User: The target is an RsaL-like HTH domain-containing protein from Pseudomonadota.

Target sequence: MSKLPAPGKKQPKPSLGNIKAVRLARGENQMQFWSRLGVTQSGGSRYEAGRGIPQPTGILAMLYLTGAIDDAALAKAKKAAKA

Starting minibinder sequence: GILDYLLNPPRPLTKKELDELADLALKKLKEKGVKLSDEEKEDFSNIFKDVYDQNETIRKLAKSEKDYERRAKKMLKNFEKSYPKYFKFLLMLA

Modelled complex:
């Protein structure tokens, strides 16, 4: 299971509009969070500053943040995408 | 130094003040002989500001000074692992 906050603790509901707050609540820096999704640190920083997130990236982020996919599934897909 | 101020300002910084502090940090690094491309300046600025944001988040979440110190140490270790070059520059600002 990823670094989702423990049950019973206050946590923001994930959305693309509050993704920076979600990342900070997870205790992850921009490299840790965004590289998981195939996004560079600089790209992630620009998204957090309000640059539009491309729809494929947004869909992937929401699948991960809602728990529809976990870290293992994401890592497997990333490896397959580079092959 | 600038890093000490970043981690322990007398009051929370506004976005404008944080942007200005990042610019000051870049000026200081240039004075110390560090040469950065425009892309590297942008990367450093974003990383520098993210240290502030994470530290402020930790202050809000920490239950004690000891808990804050533990979380802050882990946070800085993660920055060192993620950005070894830029973390070295942060240390030059201590």
């Amino acid at each position: 299971m990823s670094k989702l906050p423990a049950p019973g603790k206050k946590q923001p509901k994930p959305s693309l509009g509050n993704i920076k707050a979600v990342r900070l609540a997870r205790g992850e820096n921009q490299m840790q969070f965004w590289s998981r999704l195939g996004v560079t640190q600089s790209g992630g920083s620009r998204y957090e500053a309000g640059r539009g997130i491309p729809q494929p990236t947004g869909i992937l982020a929401m699948l991960y943040l809602t728990g529809a996919i976990d870290d293992a599934a994401l890592a497997k897909a990333k490896k397959a995408a580079k092959a | 130094g600038i890093l000490d101020y970043l981690l322990n300002p007398p009051r929370p910084l506004t976005k404008k003040e944080l942007d200005e502090l990042a610019d000051l940090a870049l000026k200081k690094l240039k004075e110390k002989g560090v040469k950065l491309s425009d892309e590297e300046k942008e990367d450093f600025s974003n990383i520098f500001k993210d240290v502030y944001d994470q530290n402020e988040t930790i202050r809000k979440l920490a239950k004690s000074e000891k808990d804050y110190e533990r979380r802050a140490k882990k946070m800085l270790k993660n920055f060192e692992k993620s950005y070894p070059k830029y973390f070295k520059f942060l240390l030059m600002l201590a």

Advisor: All structures and effects on binding here are a model's predictions, and none comes from an experiment.

User: The first round is E42L+D43G+D50G. Binder Glu42 forms a salt bridge with target Arg46, and Asp43 grazes target Gln41 and Ser42. Binder Asp50 pairs with target Arg23, rests against Gln30 and hydrogen-bonds to its backbone. Should I expect these replacements to boost binding?

Advisor: No, expect a steep decline. The variant has no reliable bound position, so its contacts cannot be read. Removing two salt bridges is a plausible cause, and two glycines may also destabilise the binder's third helix, but these effects cannot be separated. The starting design remains the parent.

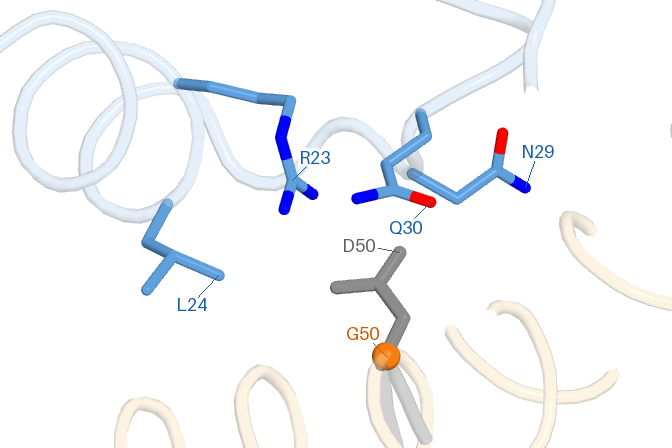
D50G, laid onto the parent's pose near target Arg23, Leu24, Asn29 and Gln30, with the old side chain gray, the new residue orange and the target blue. Dashes in these pictures mark polar contacts in a single prediction; the text counts only contacts that most of the models share.

User: Binder Ala72, in the fourth helix, has no lasting contact with the target. Does the A72K variant bind less or more avidly than the parent?

Advisor: More avidly, by prediction. Lys72 makes no lasting contact either, so the interface does not explain the gain. A72K is carried forward.

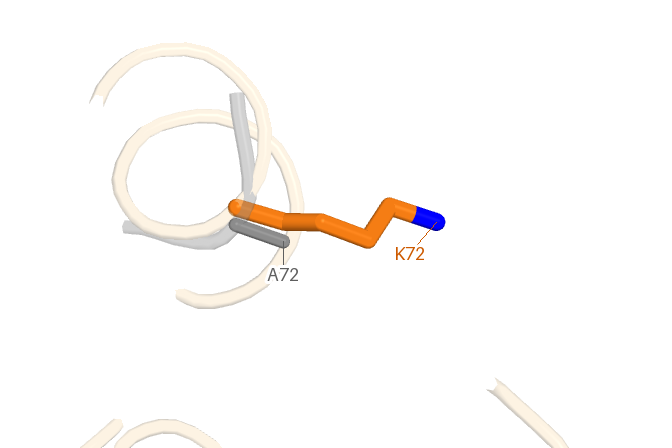
A72K, with no target residue near enough to show.

User: Binder Phe79, in the same helix, lies against target Asn29. State whether F79W is favourable or unfavourable for binding.

Advisor: Neither; it looks neutral in the model. Trp79 only brushes Asn29. Binder Asp50 and Gln54 lose their hydrogen bonds to the backbone of target Gln30 and Glu28, respectively, and Asp50 comes near the similarly charged target Glu48. These shifts carry no evident net cost, and the parent stays.

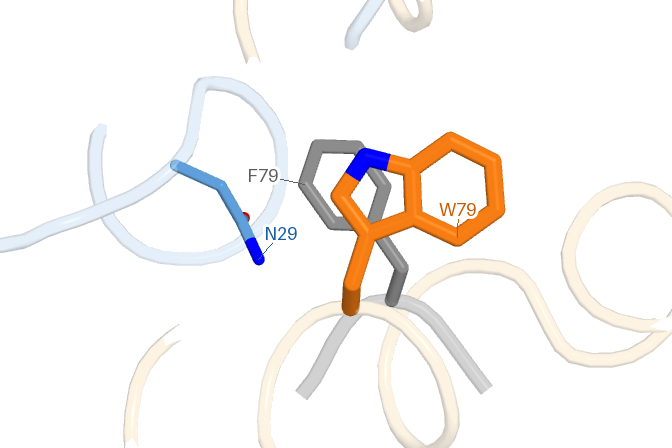
F79W beside target Asn29.

User: Binder Gln54, in the third helix, touches target Leu24 and hydrogen-bonds to the backbone of target Glu28. Does Q54N compromise recognition of the target?

Advisor: No, predicted recognition improves. Asn54 keeps the Leu24 contact and gives up the hydrogen bond. An amide shorter by one methylene may fit more easily where the target's helix gives way to a loop, though no new contact accounts for the gain. Q54N joins A72K in the parent.

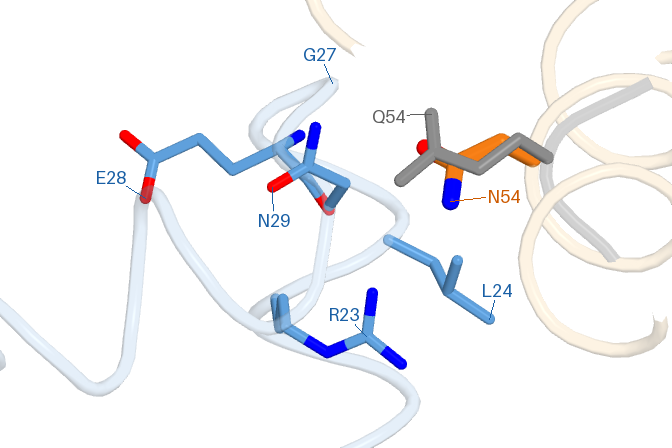
Q54N with target Arg23, Leu24, Gly27, Glu28 and Asn29.

User: F79Y adds a hydroxyl to the binder ring that meets target Asn29. Should I expect it to boost binding?

Advisor: No, expect a decline. Tyr79 still meets Asn29, while binder Asp53 and Tyr83 gain contact with target Lys20 and Asn29, respectively. Binder Asp50 loses its bond to the target's Gln30 backbone and approaches Glu48, but that also happens with the neutral F79W. The hydroxyl may be poorly accommodated, although the contacts leave the cause open. Phe79 stays.

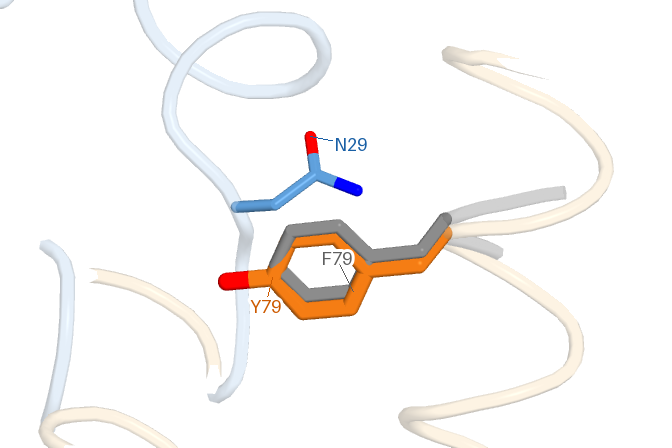
F79Y beside target Asn29.

User: Next is A22V+E56Q+Y83Q. Binder Ala22 and Glu56 have no stable target partners. Tyr83, in a binder loop, sits against target Met31 and Gln41 and hydrogen-bonds to the Met31 backbone. Does this variant bind less or more avidly than the parent?

Advisor: Less avidly, the model predicts. Gln83 still touches Met31 but loses the hydrogen bond and the Gln41 contact, while binder Asp50 gains contact with target Asn29. The reduced contact at position 83 may matter in this setting, but Val22 could also disturb the binder's second helix. None of the three is kept.

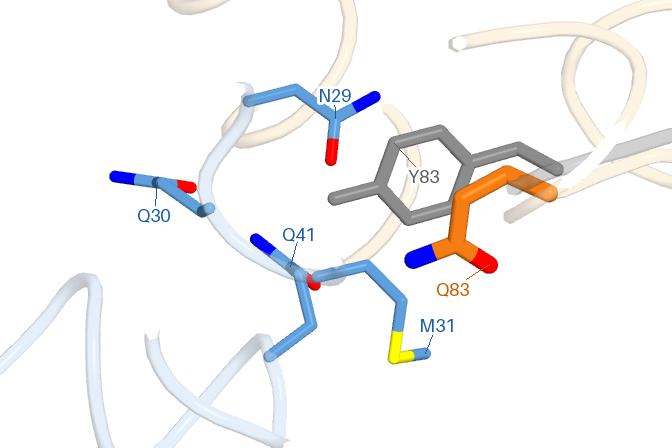
Y83Q with target Asn29, Gln30, Met31 and Gln41.

User: E56Q alone removes a charge from the binder's third helix, at a site without steady target contact. State whether it is favourable or unfavourable.

Advisor: Neither; it is predicted to be neutral. Gln56 also finds no partner, which suggests that the previous decline comes from A22V, Y83Q or the combination. The parent keeps Glu56.

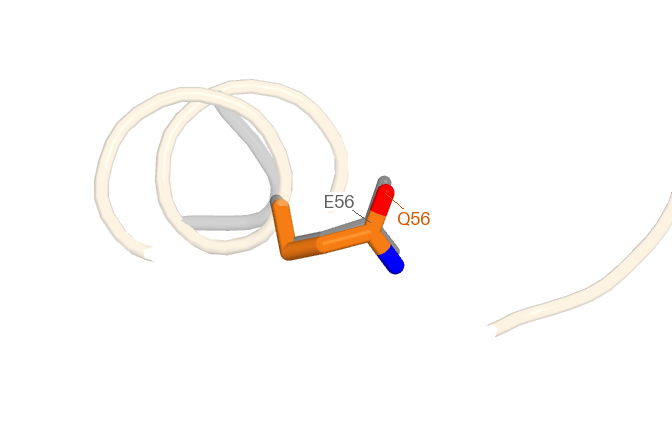
E56Q, with no target residue near enough to show.

User: Binder Leu3, in the first helix, does not engage the target consistently. Does L3F compromise recognition?

Advisor: No, modelled recognition is unaffected. Phe3 likewise stays out of the interface, which probably explains why the larger side chain matters little. Binder Tyr83 picks up a contact with target Asn29 without apparent benefit, and the parent is unchanged.

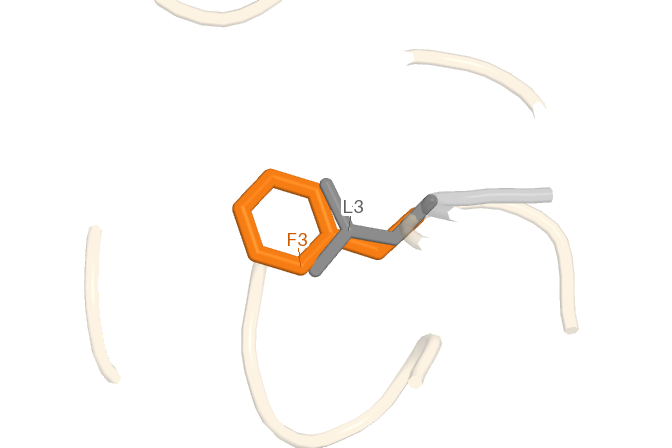
L3F, with no target residue within drawing range.

User: Binder Asp53, in the third helix, forms a salt bridge with target Lys20 and leans on Leu24. Should I expect D53Q to boost binding?

Advisor: No, expect a decline. Gln53 retains the Leu24 contact, but the salt bridge disappears, and binder Asn54 loses touch with Leu24. A neutral amide probably cannot replace the attraction between a carboxylate and the positively charged lysine. Asp53 stays.

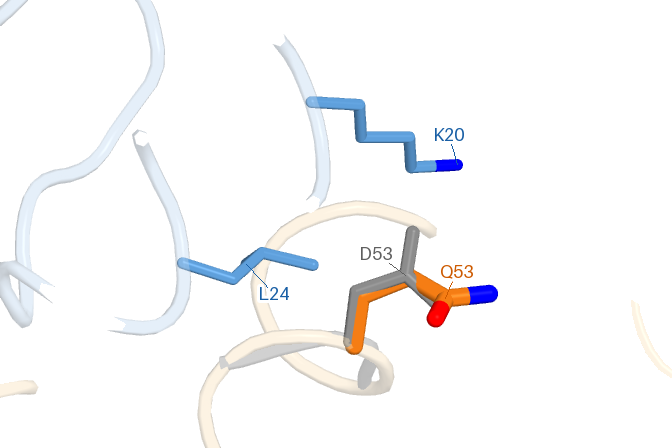
D53Q with target Lys20 and Leu24.

User: Binder Thr57, one helical turn along, also rests on target Leu24. Does the T57V variant bind less or more avidly than the parent?

Advisor: About equally avidly, by prediction. Val57 only skims Leu24, and binder Asn54 again loses its contact there. Valine has much the same shape as threonine, so the hydroxyl appears dispensable. The tolerance for looser packing also points to the salt bridge as the important loss in D53Q. Thr57 is retained.

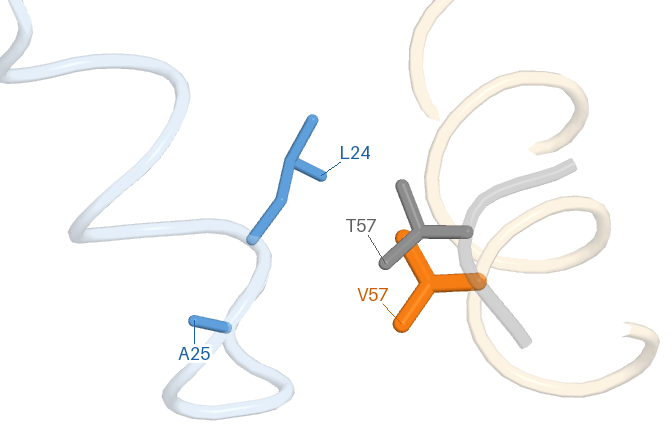
T57V with target Leu24 and Ala25.

User: Binder Ser82, in the fourth helix, hydrogen-bonds to target Asn29 and touches Met31. State whether S82I is favourable or unfavourable for binding.

Advisor: Unfavourable, in the prediction. Ile82 contacts target Met31 and Gln32, but its side chain cannot make the hydrogen bond. Binder Asn78 loses its own contact with Gln32, while Asp50 gains one with target Asn29. The bulky, branched side chain may crowd this part of the interface. Ser82 stays.

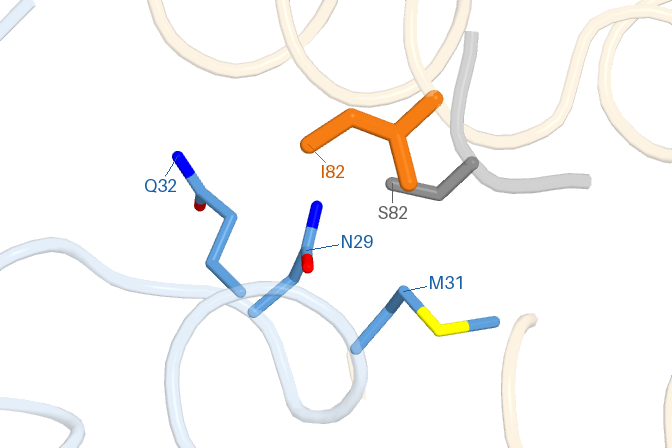
S82I with target Asn29, Met31 and Gln32.

User: Binder Thr14 lies in a loop with no persistent target contact. Does T14S compromise recognition?

Advisor: No, recognition is expected to be unaffected. Ser14 has no target partner either, so the missing methyl group probably matters little. Binder Tyr83 gains contact with target Asn29, again to no clear effect. The replacement is not kept.

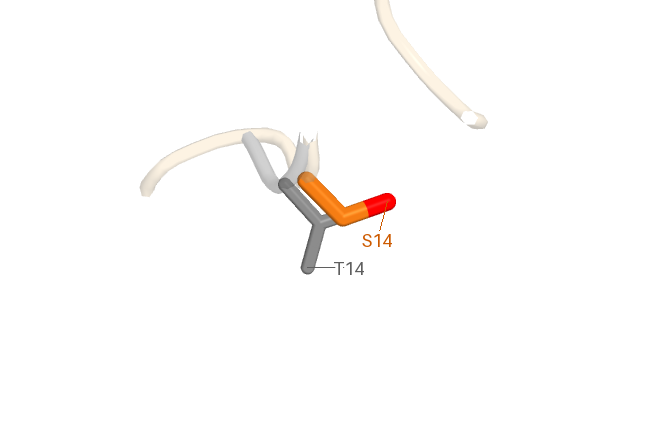
T14S, with no target residue near enough to show.

User: Binder Arg71, in the fourth helix, has no regular partner on the target. Should I expect R71A to boost binding?

Advisor: No, expect no change. Ala71 also lacks a partner. Since removing a positive charge next to binder Lys72 costs nothing evident, overall charge alone seems an unlikely explanation for the A72K gain. The parent keeps Arg71.

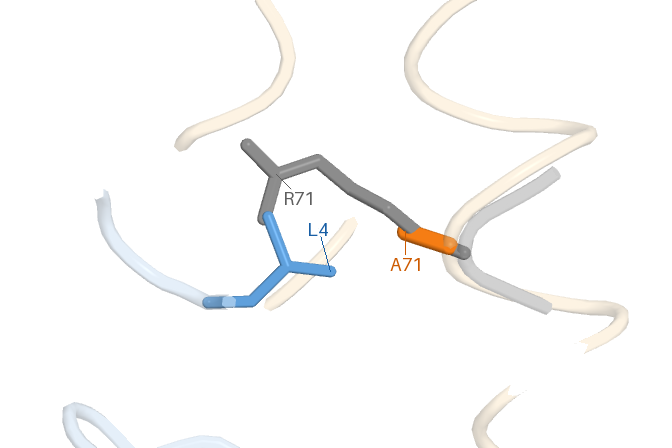
R71A with target Leu4.

User: Consider N54Q+E56Q+Y83N. Binder Asn54 touches target Leu24, Glu56 has no steady partner, and Tyr83 meets target Met31 and Gln41 while bonding to the Met31 backbone. Does this variant bind less or more avidly?

Advisor: Less avidly, according to the model. Gln54 keeps Leu24 and regains the bond to the target's Glu28 backbone, Gln56 remains unengaged, and binder Ile47 settles against Gln41. Asn83 hardly reaches Met31. Both undoing the helpful Q54N and shortening residue 83 could contribute. The parent stands.

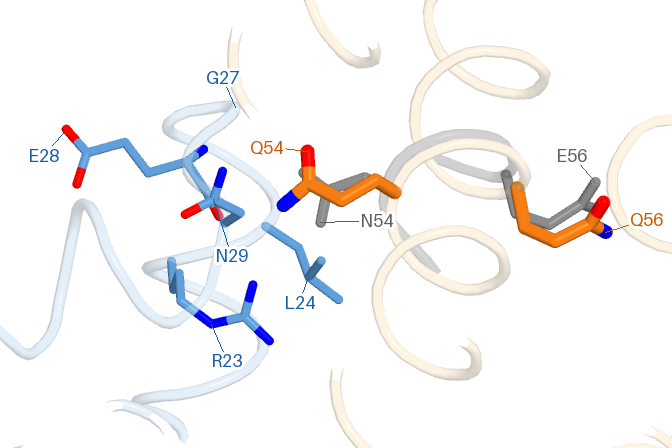
N54Q+E56Q with target Arg23, Leu24, Gly27, Glu28 and Asn29.

User: Binder Asp53 pairs with target Lys20, both Asp53 and Asn54 touch target Leu24, and Phe79 meets target Asn29. Does D53R+N54F+F79R compromise recognition?

Advisor: Yes, predicted recognition is severely compromised. No dependable bound arrangement emerges. Arg53 would put a positive charge opposite Lys20, Phe54 would add bulk where a shorter side chain does well, and Arg79 would exchange an aromatic ring for a charge. Any of these could contribute, and none is carried forward.

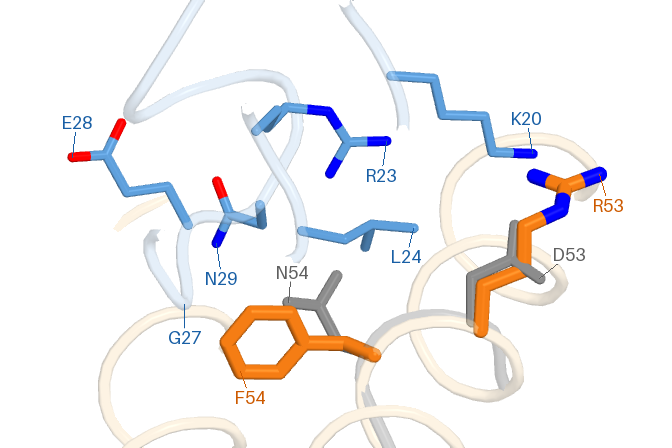
D53R+N54F, laid onto the parent's pose near target Lys20, Arg23, Leu24, Glu28 and Asn29.

User: Binder Asp43 lightly touches target Gln41 and Ser42, and Ile47, also in the third helix, grazes Gln41. Binder Tyr83 lies against target Met31 and Gln41 and bonds to the Met31 backbone. State whether D43E+I47L+Y83Q is favourable or unfavourable.

Advisor: Favourable, by prediction. Glu43 makes a backbone hydrogen bond with Gln41, Leu47 still only grazes it, and Gln83 contacts both Met31 and Gln41 without tyrosine's hydrogen bond. Binder Asn46 now touches and hydrogen-bonds to Gln41 too, and Asp50 gains contact with target Asn29.

The Gln41 amide can both donate and accept hydrogen bonds, so a polar network around it plausibly explains the gain. No single replacement can take the credit, and Y83Q also appears in an earlier losing combination, so its surroundings may matter. All three enter the parent.

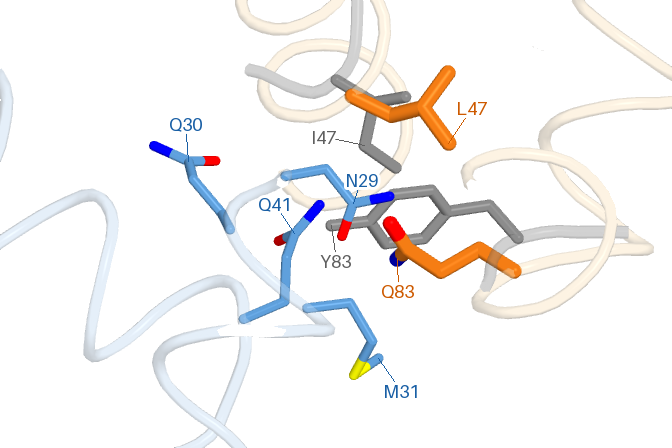
I47L+Y83Q with target Asn29, Gln30, Met31 and Gln41.

User: Binder Glu43 has that backbone bond with target Gln41, Asn46 touches and hydrogen-bonds to target Gln41 and Ser45, and Asn78 rests on target Gln32. Does E43Q+N46L+N78T compromise recognition?

Advisor: Yes, modelled recognition is compromised. Gln43 only brushes Gln41, and Leu46 lies against target Gln41 and Ser42 without hydrogen bonds. Thr78 bonds to target Asn29 through backbone and side chain, while binder Gln83 trades its packing against Gln41 for a hydrogen bond. The new bonds apparently fail to offset those lost at 43 and 46, though the replacements are not separated. The parent stays.

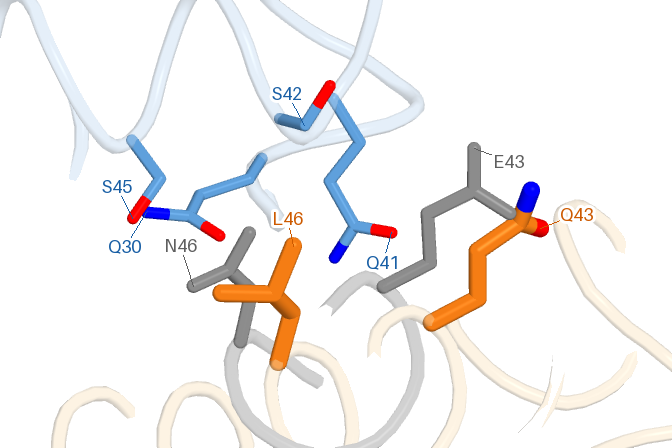
E43Q+N46L with target Gln30, Gln41, Ser42 and Ser45.

User: Binder Ser82 still hydrogen-bonds to target Asn29 and touches Met31. Should I expect S82A to boost binding?

Advisor: No, expect no change. Ala82 keeps the Met31 contact without the hydrogen bond, and binder Asn54 slips off target Leu24. The serine's bond thus seems dispensable, which supports bulk as the problem with isoleucine. The parent retains Ser82.

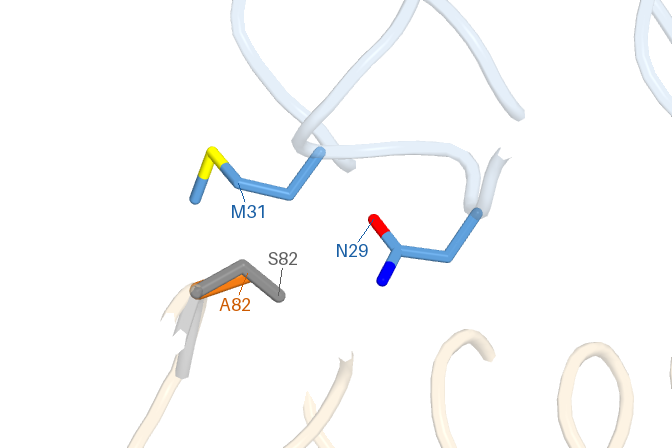
S82A with target Asn29 and Met31.

User: Binder Gln83 sits against target Met31 and Gln41. Does the Q83H variant bind less or more avidly than the parent?

Advisor: Far less avidly, the model predicts. His83 keeps Met31 but loses Gln41, and binder Glu43 and Asn46 lose their hydrogen bonds to Gln41 as well, along with the Asn46 packing there. Flexible glutamine may hold Gln41 where those partners can reach it, in a way the compact histidine ring cannot. Gln83 stays.

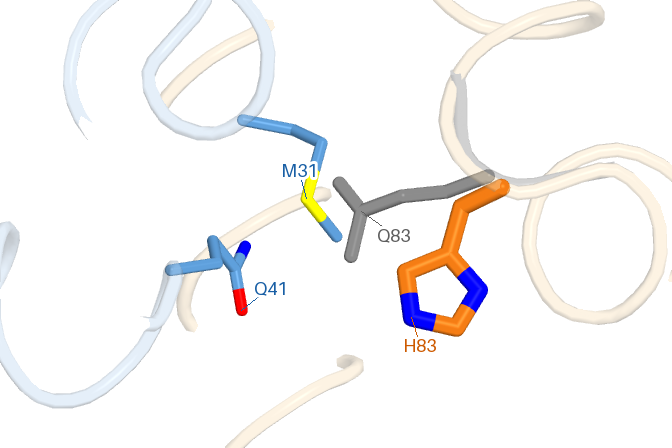
Q83H with target Met31 and Gln41.

User: Which design is best overall?

Advisor: The one carrying D43E+I47L+Q54N+A72K+Y83Q. It is predicted to bind far better than the starting design, and its interface is modelled with confidence.

Final sequence: GILDYLLNPPRPLTKKELDELADLALKKLKEKGVKLSDEEKEEFSNLFKDVYDNNETIRKLAKSEKDYERRKKKMLKNFEKSQPKYFKFLLMLA

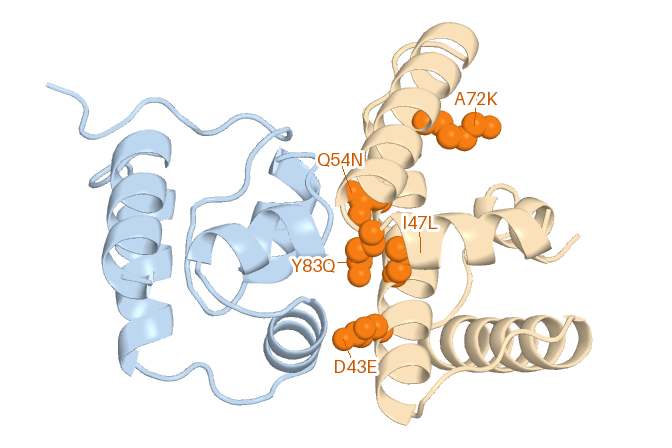
The whole final complex, with the target pale blue, the binder pale orange and side chains that differ from the start as orange spheres.

User: What does this target want from a binder?

Advisor: The predictions favour acidic side chains along the binder's third helix, with Glu42, Asp50 and Asp53 facing target Arg46, Arg23 and Lys20, respectively. Only Asp53 is supported by a single replacement. They also favour a polar group of binder Glu43, Asn46 and Gln83 around target Gln41, with Leu47 alongside, Asn46 also bonding to target Ser45 and Gln83 reaching target Met31.

Beside target Leu24, binder position 54 does better with asparagine than glutamine, and 57 accepts threonine or valine. Near target Asn29 and Met31, binder position 79 suits phenylalanine or tolerates tryptophan, and 82 suits a small residue such as serine or alanine. Binder Lys72 is favoured for reasons the contacts do not reveal.

The predictions argue against neutralising Asp53 and against tyrosine at 79, isoleucine at 82 and especially histidine at 83. They also disfavour combinations that strip the third helix of acids while adding glycines, bring arginines and bulk to the interface, or remove the hydrogen bonds from binder positions 43 and 46 to target Gln41.